Tuning a helical minibinder against a DUF2087 protein

The starting design is a 69-residue minibinder that lays two helices against a DUF2087 domain-containing protein from Lacticaseibacillus.

Target sequence: MTDLHDLLFDSSKHNTLTATQQALLAAFARGDSDAQIAAATAVTPSTVRHQRYTFRQKAAQAELYLAQYHAAFGEGAQRLALPLAAQSLGITNADYEKELKRDVDYTAAPTLAHWPRQEKRRVCLIARMVQGFEPDVHYSRLAVQAKLRRWSPDDATLTRYLIDYGFLARTPDGRDYWRIF

Starting design: MSPRERAYERFARQMKRLVRIHVRQMRRLYRNGGSEAEKERVRQRFQRRAARVKRRYKRELRRIARAEQ

The predicted pose of the binder on its target:
Amino acid sequence: MTDLHDLLFDSSKHNTLTATQQALLAAFARGDSDAQIAAATAVTPSTVRHQRYTFRQKAAQAELYLAQYHAAFGEGAQRLALPLAAQSLGITNADYEKELKRDVDYTAAPTLAHWPRQEKRRVCLIARMVQGFEPDVHYSRLAVQAKLRRWSPDDATLTRYLIDYGFLARTPDGRDYWRIF
Amino acid sequence: MSPRERAYERFARQMKRLVRIHVRQMRRLYRNGGSEAEKERVRQRFQRRAARVKRRYKRELRRIARAEQ
């Protein structure tokens, strides 16, 4: 389960949500009606509906901006923090960026151009792939397969690497998967 | 440094240590022909320990959030 509290109250400078916005998003996630929220916050249900619309517009704008950024810079996704598992193995941001540039095809949605033989280079690639999984969300075997097949048809090898290098966890029966960090 | 930054640095340090141990153990098992049962025990141990570190971190974040109220 993704912990909504952790998301809403993230302490980084990038979290610009106000206390009011945090409360509204929490209420929306609980499934509270617009009338319930309006009563709790001493505003009209029309005001609450406007806030829902505003959040939807912000989400759409953020999605478009990320697409524009990735199209312009090609490797914008690599600016995200290198996963802790990769850092623990001595992989630097420079190694990661170099390997993604070498072995990933960015002409459309990112896919593998080549699967290198060297272990450290492979770990760089799976560190990028794990970013397609949400923290604290649980995935079925089929969902994991679908996410990894977008990168390569050999999803079984990718899954093994993700588990054995400490990026993903699973139940022993292979029915339930989640990010470890 | 803020309380949240300190909490994250503890979490990151603990997790990096657990991953290093896990990868070393998995590498040894692959090199030495370890059984699938042995590999699964190592995976489950790592997953349990990582879950405990993550729960501790989440508790620290909740404590910090309460203190700001």

Binder helix 1 runs along the target's Leu84 to Leu89 stretch and reaches its Glu119 and Asp164. Helix 2 covers target Gly166, Ala169 and Ile180, and forms salt bridges with target Asp136, Asp164 and Arg170. All structures and binding effects here are inferred by computation, not observed in experiments. Each trial is compared with the reference, the best design so far.

Problem 1. What does Glu40→Lys do in binder helix 2?

Solution. It is expected to reduce affinity greatly. Glu40 forms a salt bridge with target Arg170, and lysine would replace that attraction with repulsion. This is a plausible cause, though the variant cannot be placed reliably.

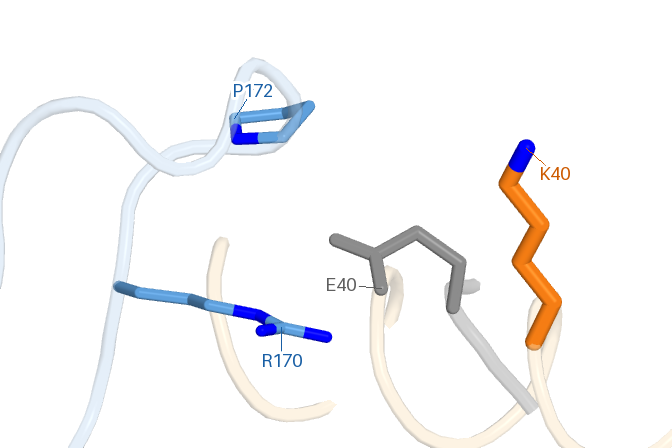
Glu40→Lys beside target Arg170 and Pro172, with the old side chain gray, the new one orange and target residues blue. Throughout, dashed lines are the polar contacts of just the one model drawn; some don't hold up in repeat predictions, and the text doesn't count them.

Problem 2. How does His22→Pro fare in helix 1?

Solution. The change is predicted to be strongly deleterious. His22 hydrogen-bonds to the backbone of target Asp164, whereas proline makes no lasting contact and may distort the helix. Binder Val19 also loses target Ser88, and a new bond from binder Lys54 to the target's Arg179 backbone apparently cannot compensate.

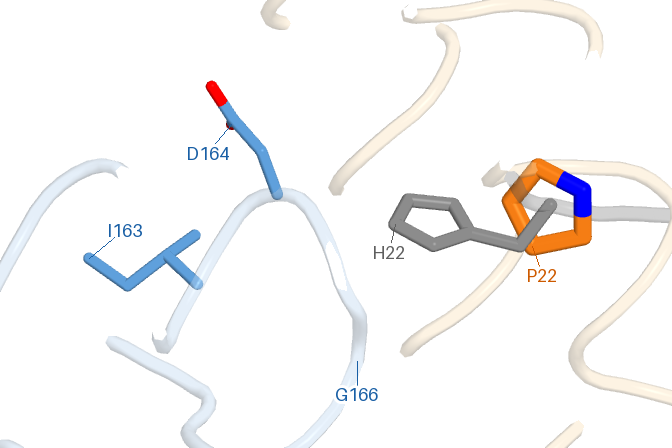
His22→Pro with target Ile163, Asp164 and Gly166.

Problem 3. What follows from Arg20→Tyr + Val23→Tyr + Gln47→Trp?

Solution. A large loss of affinity is predicted. In the reference, Arg20 bonds to the backbone of target Ser88, Val23 rests against target Leu89 and Tyr165, and Gln47 meets target Ala169. Bulky rings may not fit these sites, but the variant's placement is uncertain and no single change can be blamed.

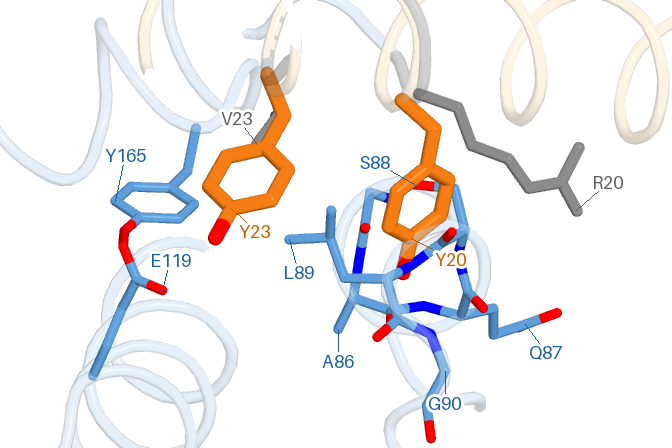
Arg20→Tyr + Val23→Tyr, laid onto the reference pose, near target Ser88, Leu89 and Tyr165.

Problem 4. What is the effect of Arg43→Tyr + Gln47→Phe + Leu61→Tyr in helix 2?

Solution. Together they are expected to reduce affinity sharply. No dependable pose emerges, so the cause is uncertain. Tyrosine cannot reproduce Arg43's salt bridge with target Asp164, and phenylalanine may crowd target Ala169. Leu61 has no stable target contact to lose.

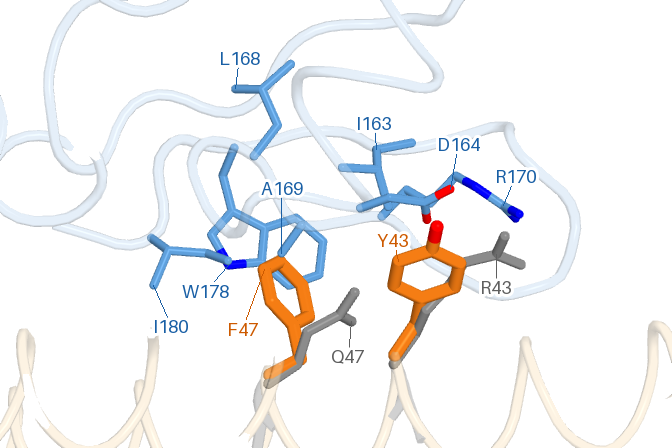
Arg43→Tyr + Gln47→Phe, laid onto the reference pose, near target Asp164, Ala169 and Arg170.

Problem 5. Does Arg4→Glu in helix 1 matter?

Solution. It is predicted to be neutral. Neither side chain holds a contact with the target, which probably explains why reversing the charge is tolerated. The reference keeps Arg4.

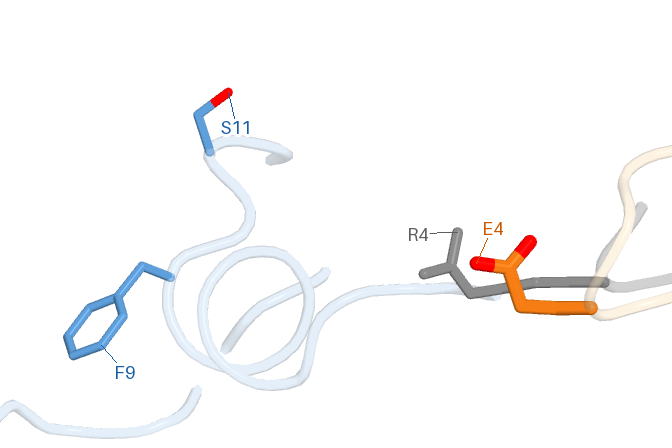
Arg4→Glu with target Phe9 and Ser11.

Problem 6. How does Arg4→Thr + Arg20→His + Met26→His compare?

Solution. This set is predicted to be highly deleterious. His20 only grazes target Ser88, losing arginine's hydrogen bond to its backbone. His26 still lies against target Asp164, as methionine does, and Thr4 stays off the interface. The shorter reach at position 20 is a reasonable suspect, but the trial does not isolate it.

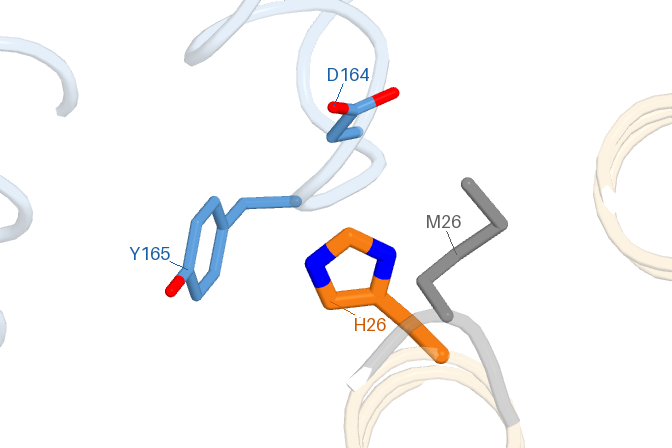
Met26→His with target Asp164 and Tyr165.

Problem 7. What happens with Lys16→Thr in helix 1?

Solution. Predicted affinity is about the same. Lysine lies across target Leu84, Gln87 and Ser88 and hydrogen-bonds to Gln87. Threonine instead touches and bonds to Ser88, while binder Val19 loses target Ala85. The new polar contact may offset the losses. The change is not kept.

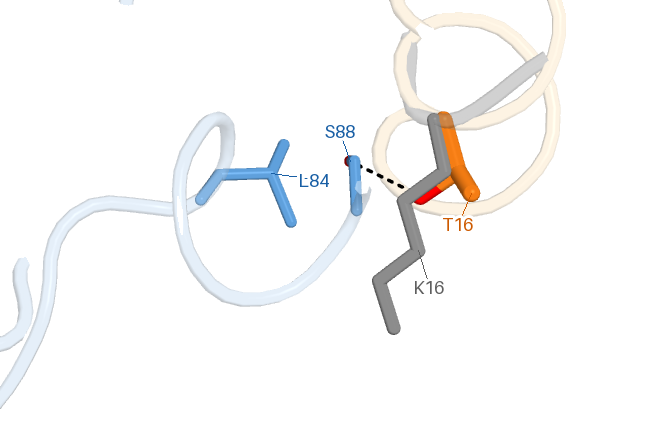
Lys16→Thr near target Leu84 and Ser88, with the old binder laid onto the new pose.

Problem 8. What comes of Val19→Thr + Val53→Ala + Lys58→Arg?

Solution. The combination is predicted to be neutral. Threonine, similar in shape to valine, retains target Ser88 but not Ala85, and Arg58 preserves the salt bridge with target Asp136. Position 53 remains out of contact, while binder Phe11 slips off target Leu84. The starting design remains the reference.

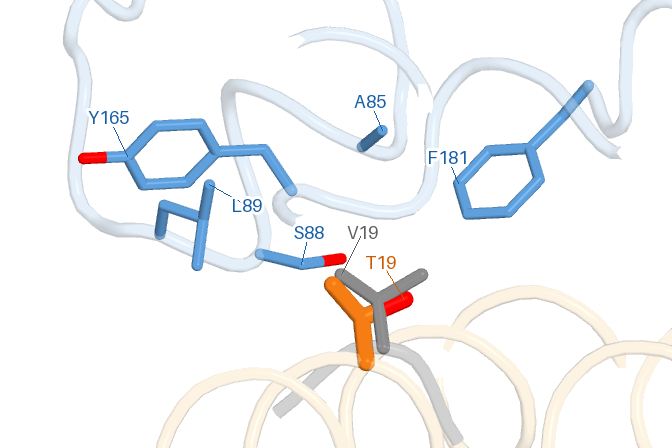
Val19→Thr with target Ala85, Ser88 and Leu89.

Problem 9. How does Arg4→Tyr + Met15→Ala + Gln44→Met fare?

Solution. It is expected to enhance affinity, and all three changes enter the reference. Ala15 gives up target Ile180 but keeps Phe181, which binder Phe46 and Ala50 now also touch. The smaller side chain may let that target ring settle between the helices. Met44 stays against target Pro172 without glutamine's bond to the Arg170 backbone, and Tyr4 makes no stable contact. Binder His22 also gains a bond to the target's Ile163 backbone. Credit cannot be assigned to any one change.

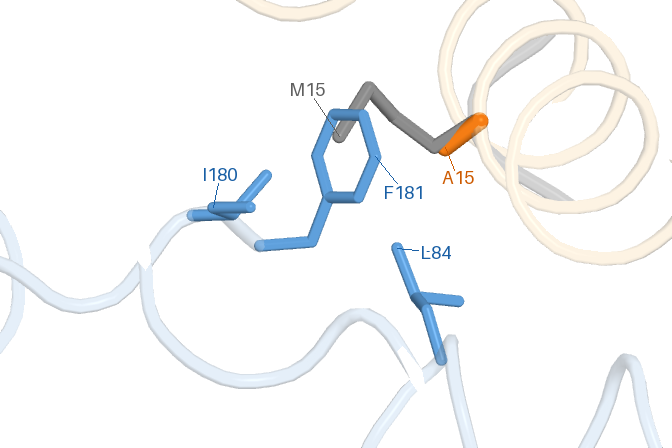
Met15→Ala with target Leu84, Ile180 and Phe181.

Problem 10. What does Tyr30→Ile do in helix 1?

Solution. The model expects it to reduce affinity. Tyr30 both leans on and hydrogen-bonds to target Asp164. Isoleucine keeps neither contact, presumably because it is shorter and has no hydroxyl to offer a carboxylate.

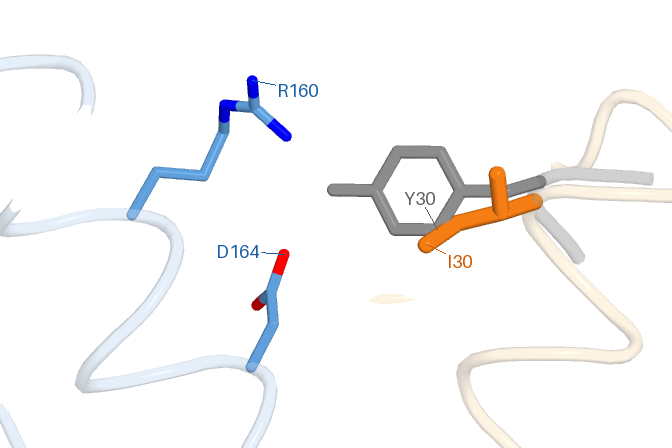
Tyr30→Ile with target Arg160 and Asp164.

Problem 11. What is the effect of Phe46→Gln in helix 2?

Solution. It is predicted to be deleterious. Phe46 covers target Gly166, Ile180 and Phe181, while glutamine only brushes the last two. A flexible amide seems poorly suited to this nonpolar patch. The salt bridge from binder Lys58 to target Asp136 also disappears.

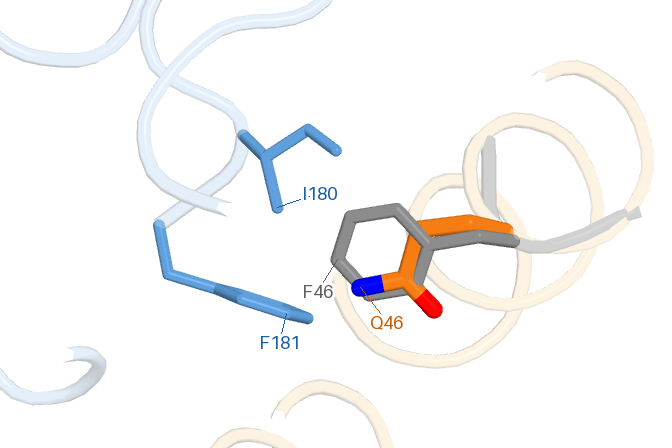
Phe46→Gln near target Ile180 and Phe181, with the old binder laid onto the new pose.

Problem 12. What follows from His22→Tyr?

Solution. This change is predicted to be beneficial and joins the reference. Histidine bonds to the backbone at target Ile163 and Asp164. Tyrosine keeps the Ile163 bond and lies against target Asp164 and Gly166. Its broader ring may be worth more than the hydrogen bond it gives up, whereas proline supplies neither kind of contact.

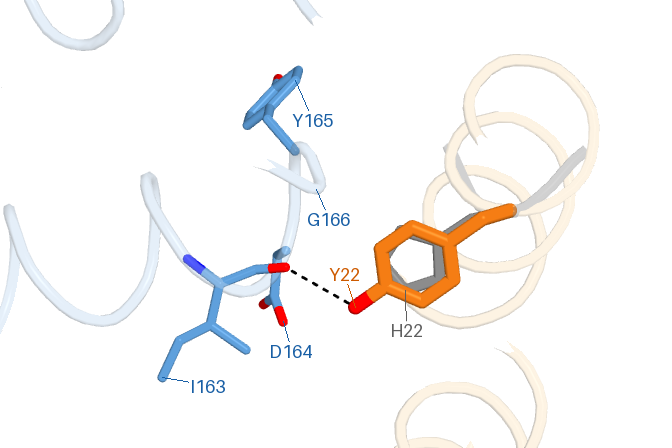
His22→Tyr with target Ile163, Asp164, Tyr165 and Gly166.

Problem 13. How does Val23→Phe, at the neighbouring position, compare?

Solution. Affinity is expected to fall. Phenylalanine retains valine's contacts with target Leu89 and Tyr165 and adds target Glu119, so the contacts alone do not explain the result. Crowding is possible, and would also fit the earlier combination containing Tyr23.

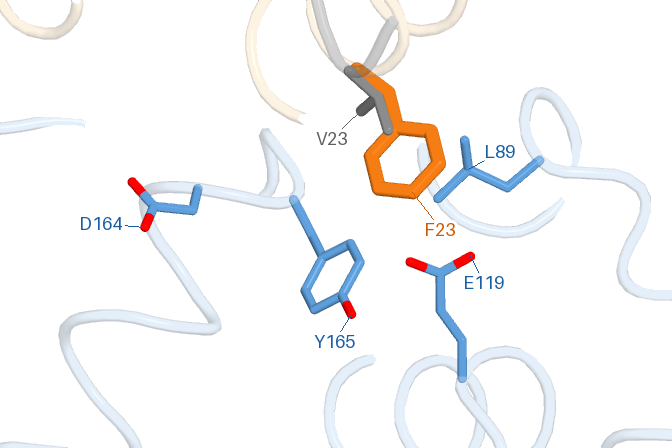
Val23→Phe with target Leu89, Glu119 and Tyr165.

Problem 14. What happens with Phe46→His?

Solution. Histidine is predicted to be deleterious here. It loses target Gly166 and scarcely reaches target Ile180 and Phe181. Taken with the glutamine result, this suggests that the patch needs phenylalanine's size and hydrophobicity, and that a ring alone is insufficient.

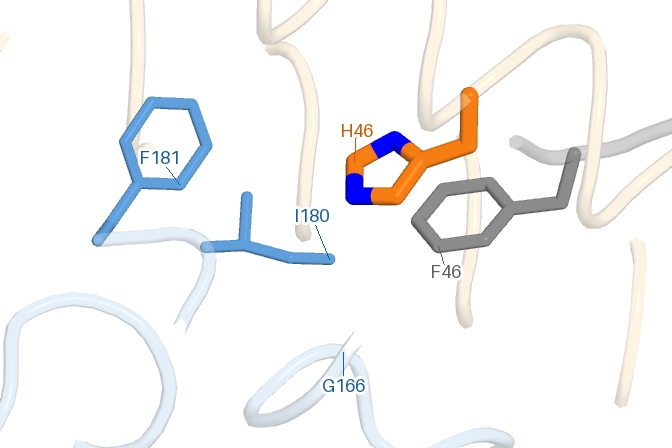
Phe46→His with target Gly166, Ile180 and Phe181.

Problem 15. What does Arg43→Trp do?

Solution. It is expected to reduce affinity severely. Arg43 rests on target Ile163 and pairs with target Asp164, although it sits near the like charge of target Arg170. With tryptophan, as with the combination containing Tyr43, the binder has no trustworthy placement. The salt bridge and slender shape probably outweigh that repulsion.

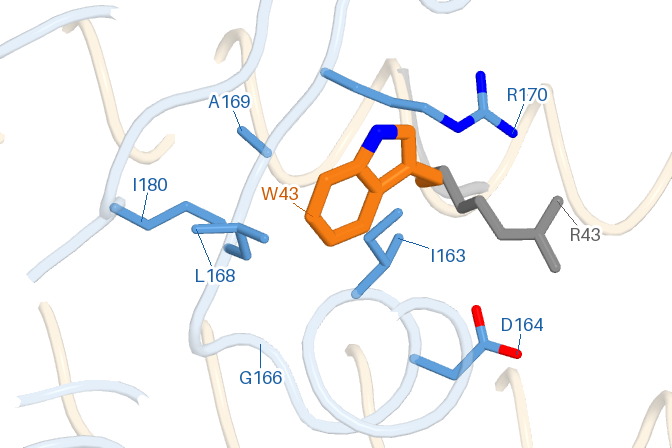
Arg43→Trp, laid onto the reference pose, near target Ile163, Asp164 and Arg170.

Problem 16. How does Gln47→Met fare in helix 2?

Solution. The prediction is strongly deleterious. In the current reference, Gln47 touches target Ala169 and hydrogen-bonds to the Arg170 backbone. Methionine lacks the amide and merely skims target Ile180. The binder shifts, and its Lys16, Met26 and Arg43 lose, respectively, a bond to target Gln87 and packing against target Asp164 and Ile163. Glutamine may therefore help hold the whole binder in register.

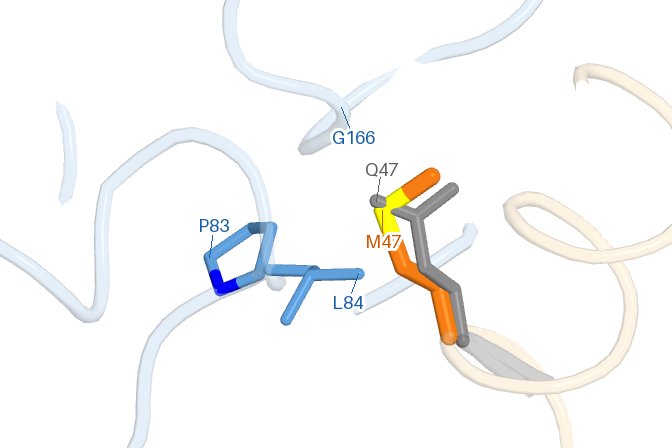
Gln47→Met with target Pro83, Leu84 and Gly166, the old binder laid onto the new pose.

Problem 17. What comes of Glu40→Ser?

Solution. It is expected to reduce affinity. The salt bridge with target Arg170 is gone, serine finds no replacement, and binder Met26 leaves target Asp164. Both this result and the larger setback with lysine, on an earlier reference, suggest that the negative charge matters.

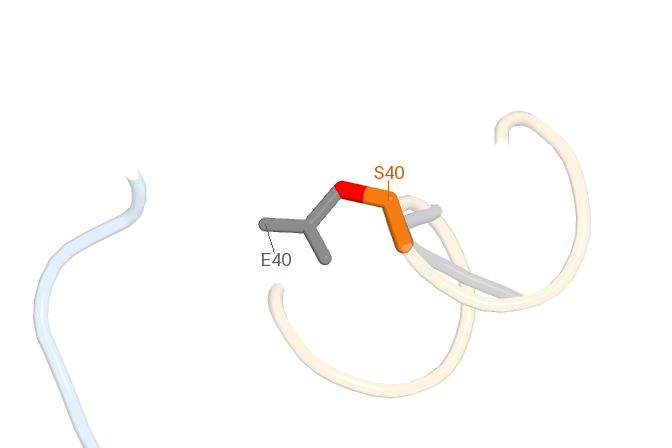
Glu40→Ser, with the old binder laid onto the new pose and no target residue near enough to draw.

The best design overall carries Arg4→Tyr + Met15→Ala + His22→Tyr + Gln44→Met. Together these changes are expected to enhance affinity greatly over the start, and the interface is modelled with confidence.

Final design: MSPYERAYERFARQAKRLVRIYVRQMRRLYRNGGSEAEKERVRMRFQRRAARVKRRYKRELRRIARAEQ

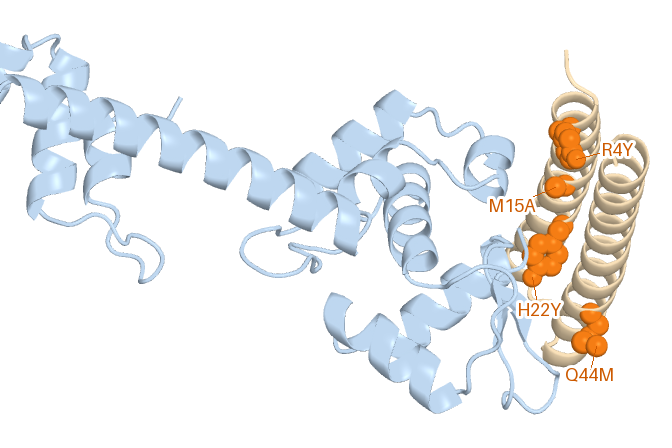
The final complex, with the target pale blue, the binder pale orange and side chains that differ from the start as orange spheres.

Against this target, the predictions favor a nonpolar core ringed by well-placed polar contacts. Binder position 46 needs a large hydrophobic ring against target Gly166, Ile180 and Phe181. Position 22 does best with tyrosine, which both packs and bonds to the target backbone, and position 23 with a compact valine. Ala15 beside target Phe181 and Met44 on target Pro172 are supported only as part of a group that includes Tyr4.

Around that core, the predictions favor an acid at binder position 40 for target Arg170, arginine at 43 and tyrosine at 30 for target Asp164, and glutamine at 47 for the target's Arg170 backbone. Binder positions 4, 16, 19, 53 and 58 appear to tolerate some variation. The changes to avoid are proline at 22, polar replacements at 46, bulky rings at 23 or 43 and perhaps 47, and loss of the charges or hydrogen-bonding groups at 30, 40, 43 and 47.